Antibody mutations at the surface of a Micromonospora BON domain-containing protein

The surface covered by the antibody comprised one face of a helix, the neighbouring strands and their connecting loops. It belonged to a BON domain-containing protein from Micromonospora, of which the sequence used may be a single domain.

Target: MVLPWPFPDDDARPSEPSPTPPGNDDRRIAAEVTQRLNGNRLTRRQRIVVEVQNRVVILGGTVESPDVRLTAGELAWGVHGVADVCNTLRLTNRQRPRR

Starting antibody Fv: VH: QVQLVQSGAEVKKPGSSVKVSCKASGGTISLYAVSWVRQAPGQGLEWMGWIKAGNGETNYAQKFQGRVIITADESSNTAYMELNSLKSEDTAVYYCAKKGPLIDSSGIYTFGLQMGIWGQGTMVTVSS VL: DIVLTQTPLSLPVSLGDQASISCRSSQSLLHSNGNNYLHWYLQKPGQSPKLLIYKASNRASGVPDRFSGSGSGTDFTLKISRVEAEDLGVYFCSQTLLTPPITFGAGTKLELK

In silico complex, binder last:
């Protein structure tokens, strides 16, 4: 799995342990999470990266609001076989007035 | 504020069954996994299994496979653990604990499968 | 199953001492996402366990900053910079990387000399 690194170029990411290849169950989970995210009105237009290892779903990227971030996590959690959701989604530039 | 309140202490004979309840308040259990962990007197912690209350999916430790049944009732916001064919070595305090989404004030997901909220425990004594 | 070995099993201290507790895992707990799925709990006498540290180094809400966690892969440490009376009890490490089952260390009892 490759996560974009916002400051260095794409091929300069930190050294990581050798990834364990995804099992068939992890591939099914990733596909189903992605399908649910693409089918939901709040999440389908967001740049959400889905990775699954050892039944842990990792959600990466940026979303517009805390509501979208929460919805993405709930959709991933509801997939059968998911043991955990690591929701690392960040909020994009906030444009709401401060009132 | 989420709280987990368990049913009261039980005294059981060998060969019988026990069913411990774990009622959540301050939130619906459908968003959580409820784990069951036991602790024999003077001993460490032993994970038994969990249930995702929202879809009914369960996972059990191999040691308890076939003897433990974990269920949830969304209408009463309660999870249950039933342990069958009790033996004296099943004497323990039984805890329910939840894991689920925790989003910090920055909106970052701050835990995985760790058990952030625990019930008060239910003593189950198995004796003749 | 991942085995977690805690040392020491008993740690006598005086109030104000620094305390250090080790947890060693039979397999690496480092996930490809960069997190270590190792957590620390404190069980005070007569109470349920309470989460102190999650993912090796993050303090749970309300946990004083005298508690810190460190380590990666297979070797992890919990430190208490100045032990207070409320810190006495049994400390457990736990892993959630490979489940089922979730596993725990045997515990380290922090007690007064």

All structures and changes in binding were predicted computationally, and none was measured. Residues are numbered sequentially along each chain, without an antibody numbering scheme. Each candidate was built on and compared with the best design so far, called the reference.

The first candidate changed heavy-chain lysine 99 to arginine and tyrosine 109 to phenylalanine, and the modelled interaction was essentially unchanged. Both lie in CDR-H3, where neither residue at 99 engaged the target steadily. Tyr109 had rested on target Asn87, with a hydrogen bond between their backbones, whereas Phe109 met target Leu70 in a shifted pose. One contact may have compensated for the other. The starting design remained the reference.

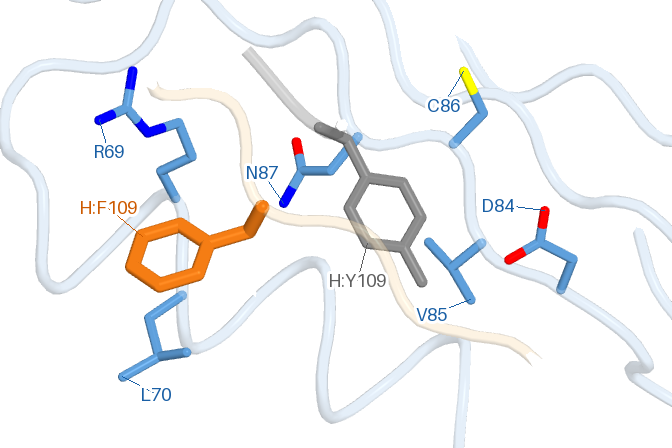
Heavy-chain tyrosine 109 to phenylalanine near target Leu70 and Asn87, with the old side chain gray, the new one orange and target residues blue. Dashes in these pictures mark polar contacts in a single prediction; only those that persist from model to model count as bonds in the text.

Mutating heavy-chain leucine 31 to serine, glutamate 57 to leucine and leucine 113 to tyrosine was predicted to diminish binding. Glu57 in CDR-H2 had lain against target His80 and hydrogen-bonded to the backbone of Gly81, which a leucine side chain cannot do. Leu31 had grazed target Glu74 and Trp77, and Leu113 target Ala83. The candidate could not be placed reliably, leaving the cause uncertain, and was discarded.

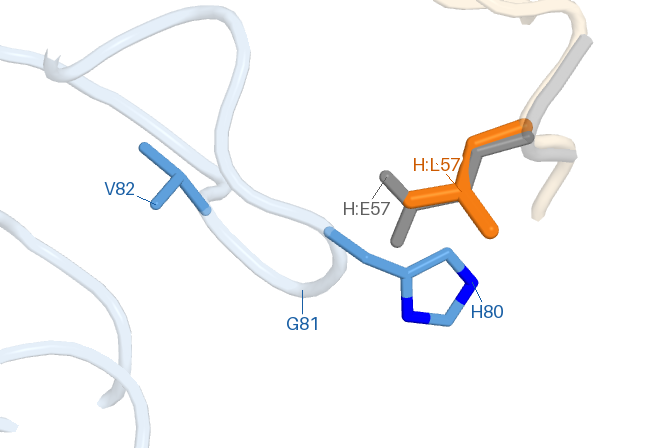
Heavy-chain glutamate 57 to leucine, overlaid on the earlier pose beside target His80, Gly81 and Val82.

Light-chain asparagine 33 to arginine with tyrosine 37 to tryptophan made no appreciable difference to predicted binding. Both original CDR-L1 residues had only brushed the target's strands. Arg33 reached target Ile58 and formed a salt bridge with Glu51, while Trp37 settled on target Cys86. Exposed salt bridges often yield little because both charges must shed water, which may have applied here. Neither mutation was retained.

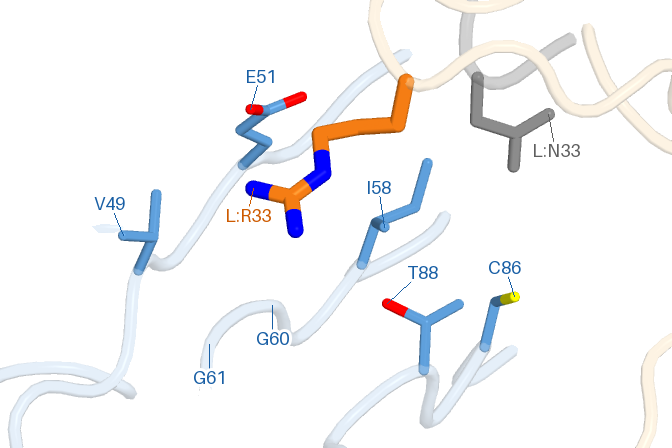
Light-chain asparagine 33 to arginine near target Glu51, Ile58 and Cys86.

With heavy-chain lysine 52 to glutamine and light-chain tyrosine 37 to alanine, the modelled interaction became much weaker. Lys52 in CDR-H2 had lain along target Trp77 and hydrogen-bonded to the backbone of Trp77 and Val82. A positive charge suits the carbonyls exposed where a helix ends, and glutamine is shorter and neutral. Alanine also removed a ring close to target Asp84. No dependable pose emerged, the two effects could not be separated, and the reference stood.

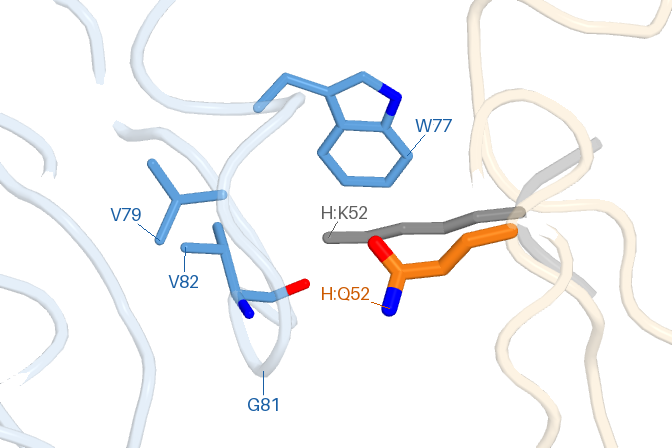
Heavy-chain lysine 52 to glutamine, overlaid on the earlier pose near target Trp77, Val79 and Val82.

Light-chain proline 100 to tyrosine was predicted to boost binding. Proline had made no lasting contact from this CDR-L3 position, while tyrosine just reached target Arg55. So light a touch hardly explained the gain, and replacing the rigid proline may also have let the loop settle differently. This candidate became the reference.

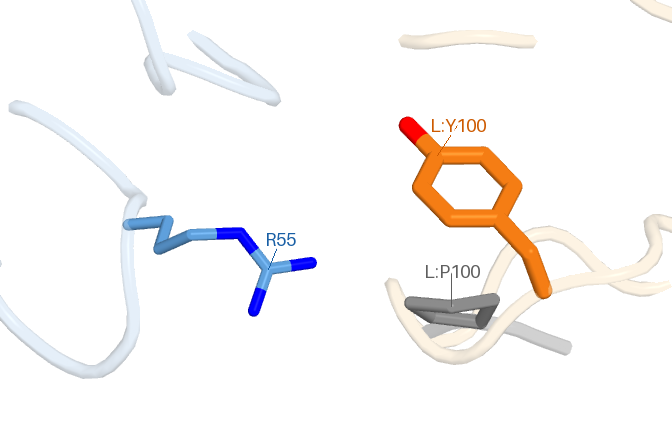
Light-chain proline 100 to tyrosine beside target Arg55.

Changing heavy-chain leucine 31 to asparagine and asparagine 55 to glutamate weakened the modelled interaction. In the new reference, Leu31 in CDR-H1 rested on target Glu74 and hydrogen-bonded through its backbone to Trp77. Asn31 only skimmed them as the pose moved. Asn55 in CDR-H2 had bonded to the backbone of target Gly78, but Glu55 merely lay against it, plausibly because a carboxylate cannot donate a hydrogen bond to a carbonyl. Both mutations were dropped.

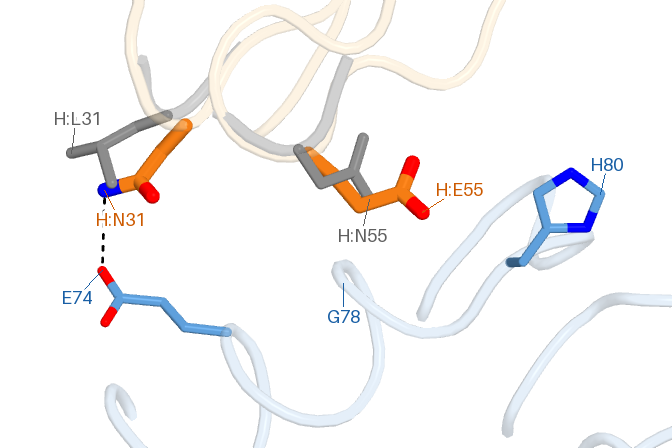
Heavy-chain asparagine 55 to glutamate and leucine 31 to asparagine near target Glu74, Gly78 and His80, with the old binder overlaid on the new pose.

Heavy-chain glycine 112 to alanine together with light-chain leucine 98 to tyrosine diminished predicted binding. Gly112 in CDR-H3 lost its backbone hydrogen bond to target Asp84, as did light-chain Tyr37 its close contact with that residue. Leu98 in CDR-L3 had covered target Ala83 and bonded through its backbone to Arg55, whereas Tyr98 lay on Asn54 instead. Added bulk at either position may have disturbed the fit, and the reference was kept.

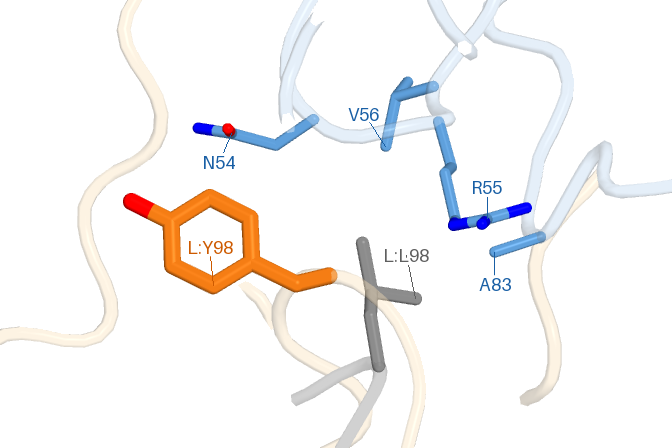
Light-chain leucine 98 to tyrosine near target Asn54, Arg55 and Ala83.

The modelled interaction also grew weaker with heavy-chain glycine 112 to serine and light-chain tyrosine 100 to phenylalanine. Like alanine, Ser112 gave up the hydrogen bond to target Asp84. Phe100, lacking the hydroxyl, no longer reached target Arg55, and heavy-chain Leu31 lost its bond to target Trp77. Either mutation could have been responsible, and neither was kept.

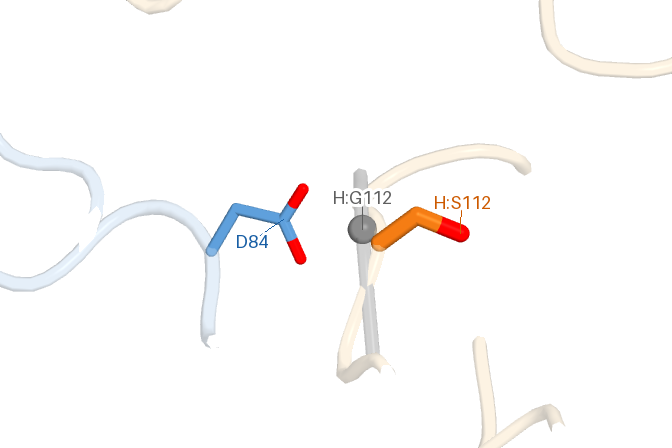
Heavy-chain glycine 112 to serine beside target Asp84, with the old binder overlaid on the new pose.

Heavy-chain alanine 33 to glycine left predicted binding about level. Removing the methyl group loosened this CDR-H1 position's contact with target Trp77, but heavy-chain Trp50 now met that ring and heavy-chain Leu113 closed on target Ala83. The neighbours apparently made up the loss. The reference did not change.

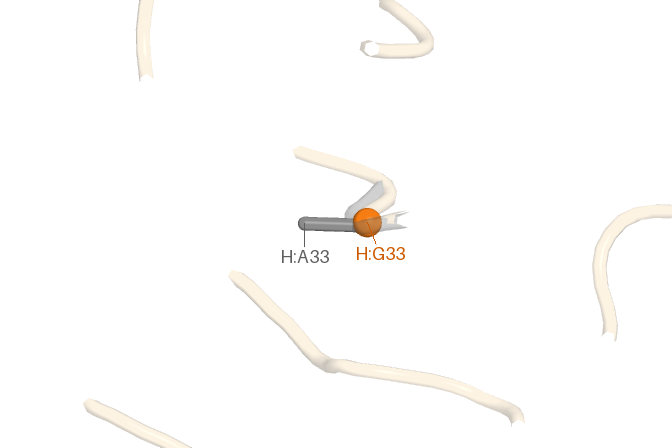
Heavy-chain alanine 33 to glycine, with the old binder overlaid on the new pose and no target residue close enough to draw.

Mutating heavy-chain tyrosine 32 to isoleucine and alanine 33 to tryptophan made the modelled interaction weaker. Ile32 lost the tyrosine's slight contact with target Trp77, and Trp33, despite its size, touched that residue less than alanine had. The bond from heavy-chain Leu31 to target Trp77 also disappeared. The pair may have distorted CDR-H1 around the target's ring, and it was set aside.

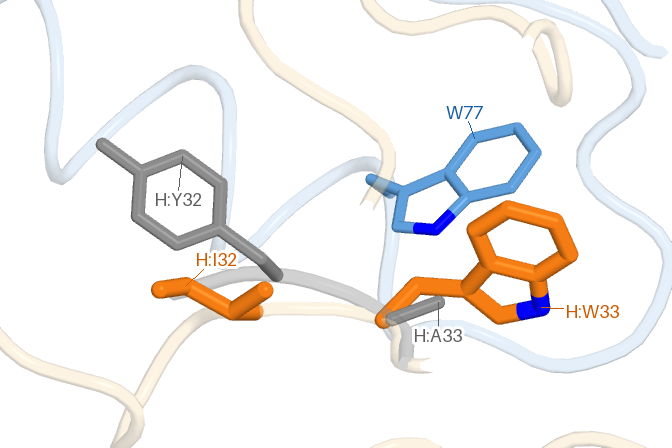
Heavy-chain alanine 33 to tryptophan and tyrosine 32 to isoleucine near target Trp77, with the old binder overlaid on the new pose.

Heavy-chain leucine 31 to phenylalanine, lysine 99 to histidine and aspartate 104 to threonine were together predicted to diminish binding. Phe31 preserved the leucine's contacts with target Glu74 and Trp77, and the two CDR-H3 positions had no steady partner before or after. The contacts thus offered no explanation, and the candidate was not taken forward.

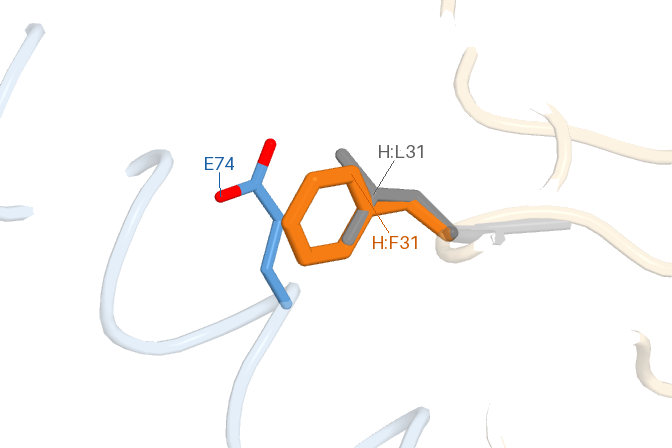
Heavy-chain leucine 31 to phenylalanine beside target Glu74, with the old binder overlaid on the new pose.

Combining heavy-chain alanine 33 to glycine and isoleucine 103 to leucine with light-chain asparagine 33 to serine strengthened the modelled interaction. Gly33 again eased away from target Trp77, and position 103 stayed clear of the target. Where light-chain Asn33 had brushed several strand residues, Ser33 fitted against target Val56, and light-chain His31 gained a hydrogen bond to the backbone of target Asn54. The smaller serine may have let CDR-L1 sit closer, although it was never tested alone. All three mutations entered the reference.

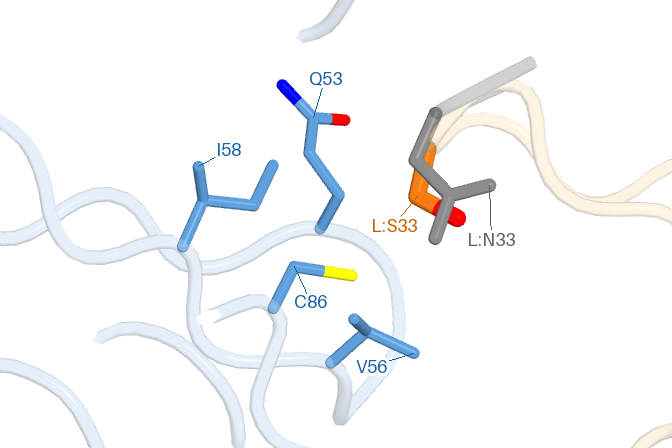
Light-chain asparagine 33 to serine near target Gln53, Val56, Ile58 and Cys86.

Heavy-chain glycine 112 to isoleucine diminished predicted binding. Glycine had lain lightly against target Ala83 and Asp84. Isoleucine reached target Trp77, but the pose shifted and heavy-chain Phe111 came away from Gly73 and Glu74 on the target helix. Together with the alanine and serine candidates, this suggested that a side chain here interferes with the seating of CDR-H3. Glycine was retained.

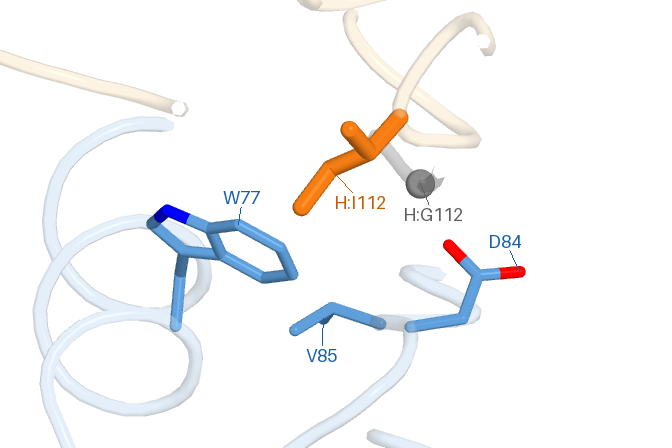
Heavy-chain glycine 112 to isoleucine near target Trp77, Asp84 and Val85, with the old binder overlaid on the new pose.

The modelled interaction became far weaker on changing heavy-chain glycine 107 to arginine and light-chain tyrosine 100 to phenylalanine. Like glycine, Arg107 only grazed target Arg69, but it brought a like charge nearby and probably restricted CDR-H3. Phe100 again lost touch with target Arg55, and light-chain His31 lost its bond to target Asn54. The share of each mutation was unresolved, and both were discarded.

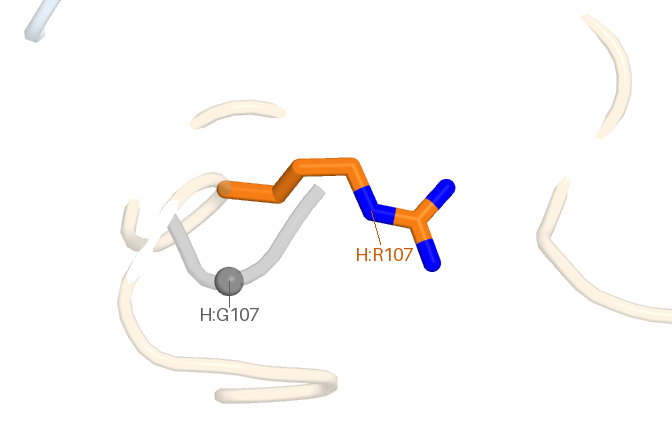
Heavy-chain glycine 107 to arginine, with no target residue close enough to draw.

Heavy-chain lysine 99 to histidine with glycine 116 to proline boosted predicted binding. Neither CDR-H3 position contacted the target steadily before or after, yet the pose adjusted and heavy-chain Phe111 gained contact with target Leu70. The effect was presumably indirect, perhaps through proline stiffening the base of the loop. His99 had also appeared in a weaker candidate, and neither mutation was tested alone. The pair was carried into the reference.

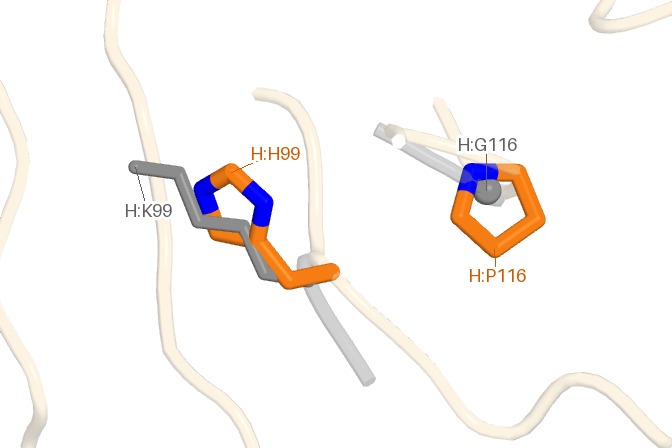
Heavy-chain lysine 99 to histidine and glycine 116 to proline, with no target residue close enough to draw.

Heavy-chain lysine 52 to methionine was predicted to diminish binding sharply. Methionine still lay against target Trp77 but could not make the lysine's hydrogen bonds to the backbone of Trp77, Val79 and Val82. Heavy-chain Ile108 also left target Asn87. This single mutation, consistent with the glutamine candidate, pointed to the charged amino group as the important feature. Lysine stayed.

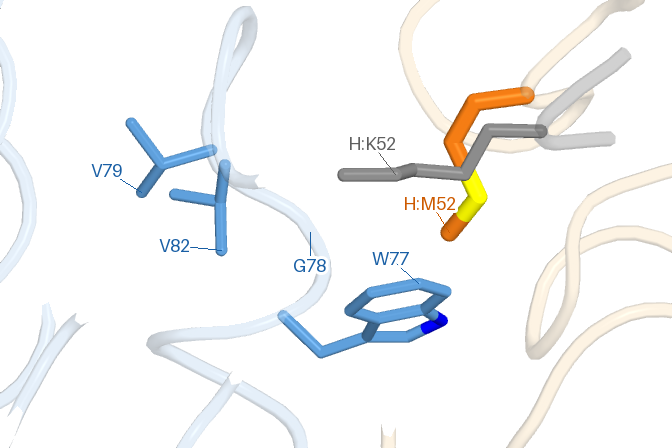
Heavy-chain lysine 52 to methionine near target Trp77, Gly78, Val79 and Val82.

Light-chain serine 32 to tyrosine with tyrosine 37 to serine gave a weaker modelled interaction. Tyr32 lay against target Gln53 without the serine's hydrogen bond, and Ser37 was apparently too short to replace the tyrosine's bond and close contact with target Asp84. As the pose shifted, light-chain Leu98 gained contact with target Arg55, but light-chain His31 lost its hold on target Gln53 and Asn54. The reference was unchanged.

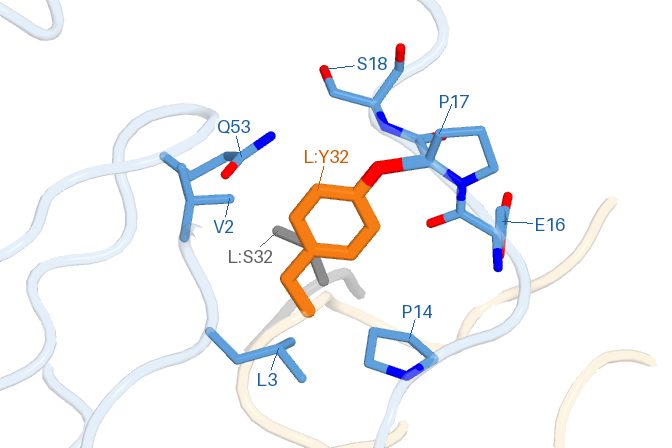
Light-chain serine 32 to tyrosine near target Gln53 and residues including Leu3 and Pro17, with the old binder overlaid on the new pose.

The best design therefore carried heavy-chain Gly33, His99, Leu103 and Pro116 with light-chain Ser33 and Tyr100. Its modelled interaction was well defined and much stronger than that of the starting antibody.

Final design: VH: QVQLVQSGAEVKKPGSSVKVSCKASGGTISLYGVSWVRQAPGQGLEWMGWIKAGNGETNYAQKFQGRVIITADESSNTAYMELNSLKSEDTAVYYCAKHGPLLDSSGIYTFGLQMPIWGQGTMVTVSS VL: DIVLTQTPLSLPVSLGDQASISCRSSQSLLHSSGNNYLHWYLQKPGQSPKLLIYKASNRASGVPDRFSGSGSGTDFTLKISRVEAEDLGVYFCSQTLLTYPITFGAGTKLELK

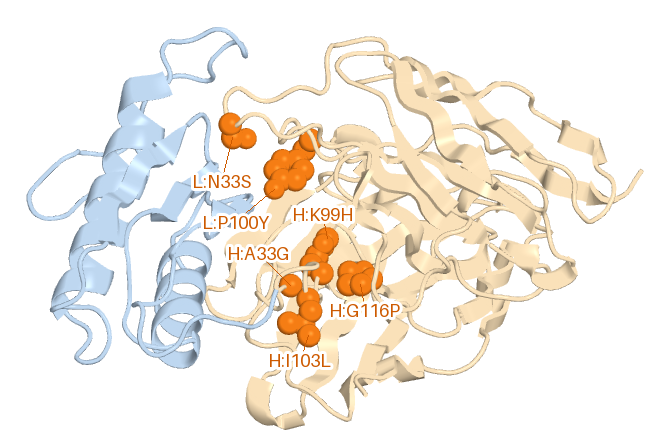
The whole final complex, with the target pale blue, the binder pale orange and side chains that differ from the start as orange spheres.

Overall, the predictions favored a binder that surrounded target Trp77 and bonded to the exposed backbone beyond the helix. Heavy-chain Lys52 had the clearest support, as a positively charged donor, flanked by polar Asn55 and Glu57 at target Gly78 and Gly81. Hydrophobic heavy-chain Leu31, Trp50, Ile108, Tyr109 and Phe111 covered the helix, with Phe111 also pairing its backbone with target Val85. In the light chain, His31 and small polar residues at 32 and 33 suited the region from target Gln53 to Val56. Light-chain Leu98 and Tyr100 met target Arg55, while Tyr37 and Lys55 offered a hydroxyl and a positive charge to target Asp84.

The predictions argued against neutral residues at heavy-chain 52 and side chains at heavy-chain 112. Less certainly, because other mutations accompanied them, they disfavored bulk at heavy-chain 33, arginine at heavy-chain 107, small residues at light-chain 37 and loss of the hydroxyl at light-chain 100. Added contacts did not reliably help, and the favored designs preserved the polar anchors while changing residues around them.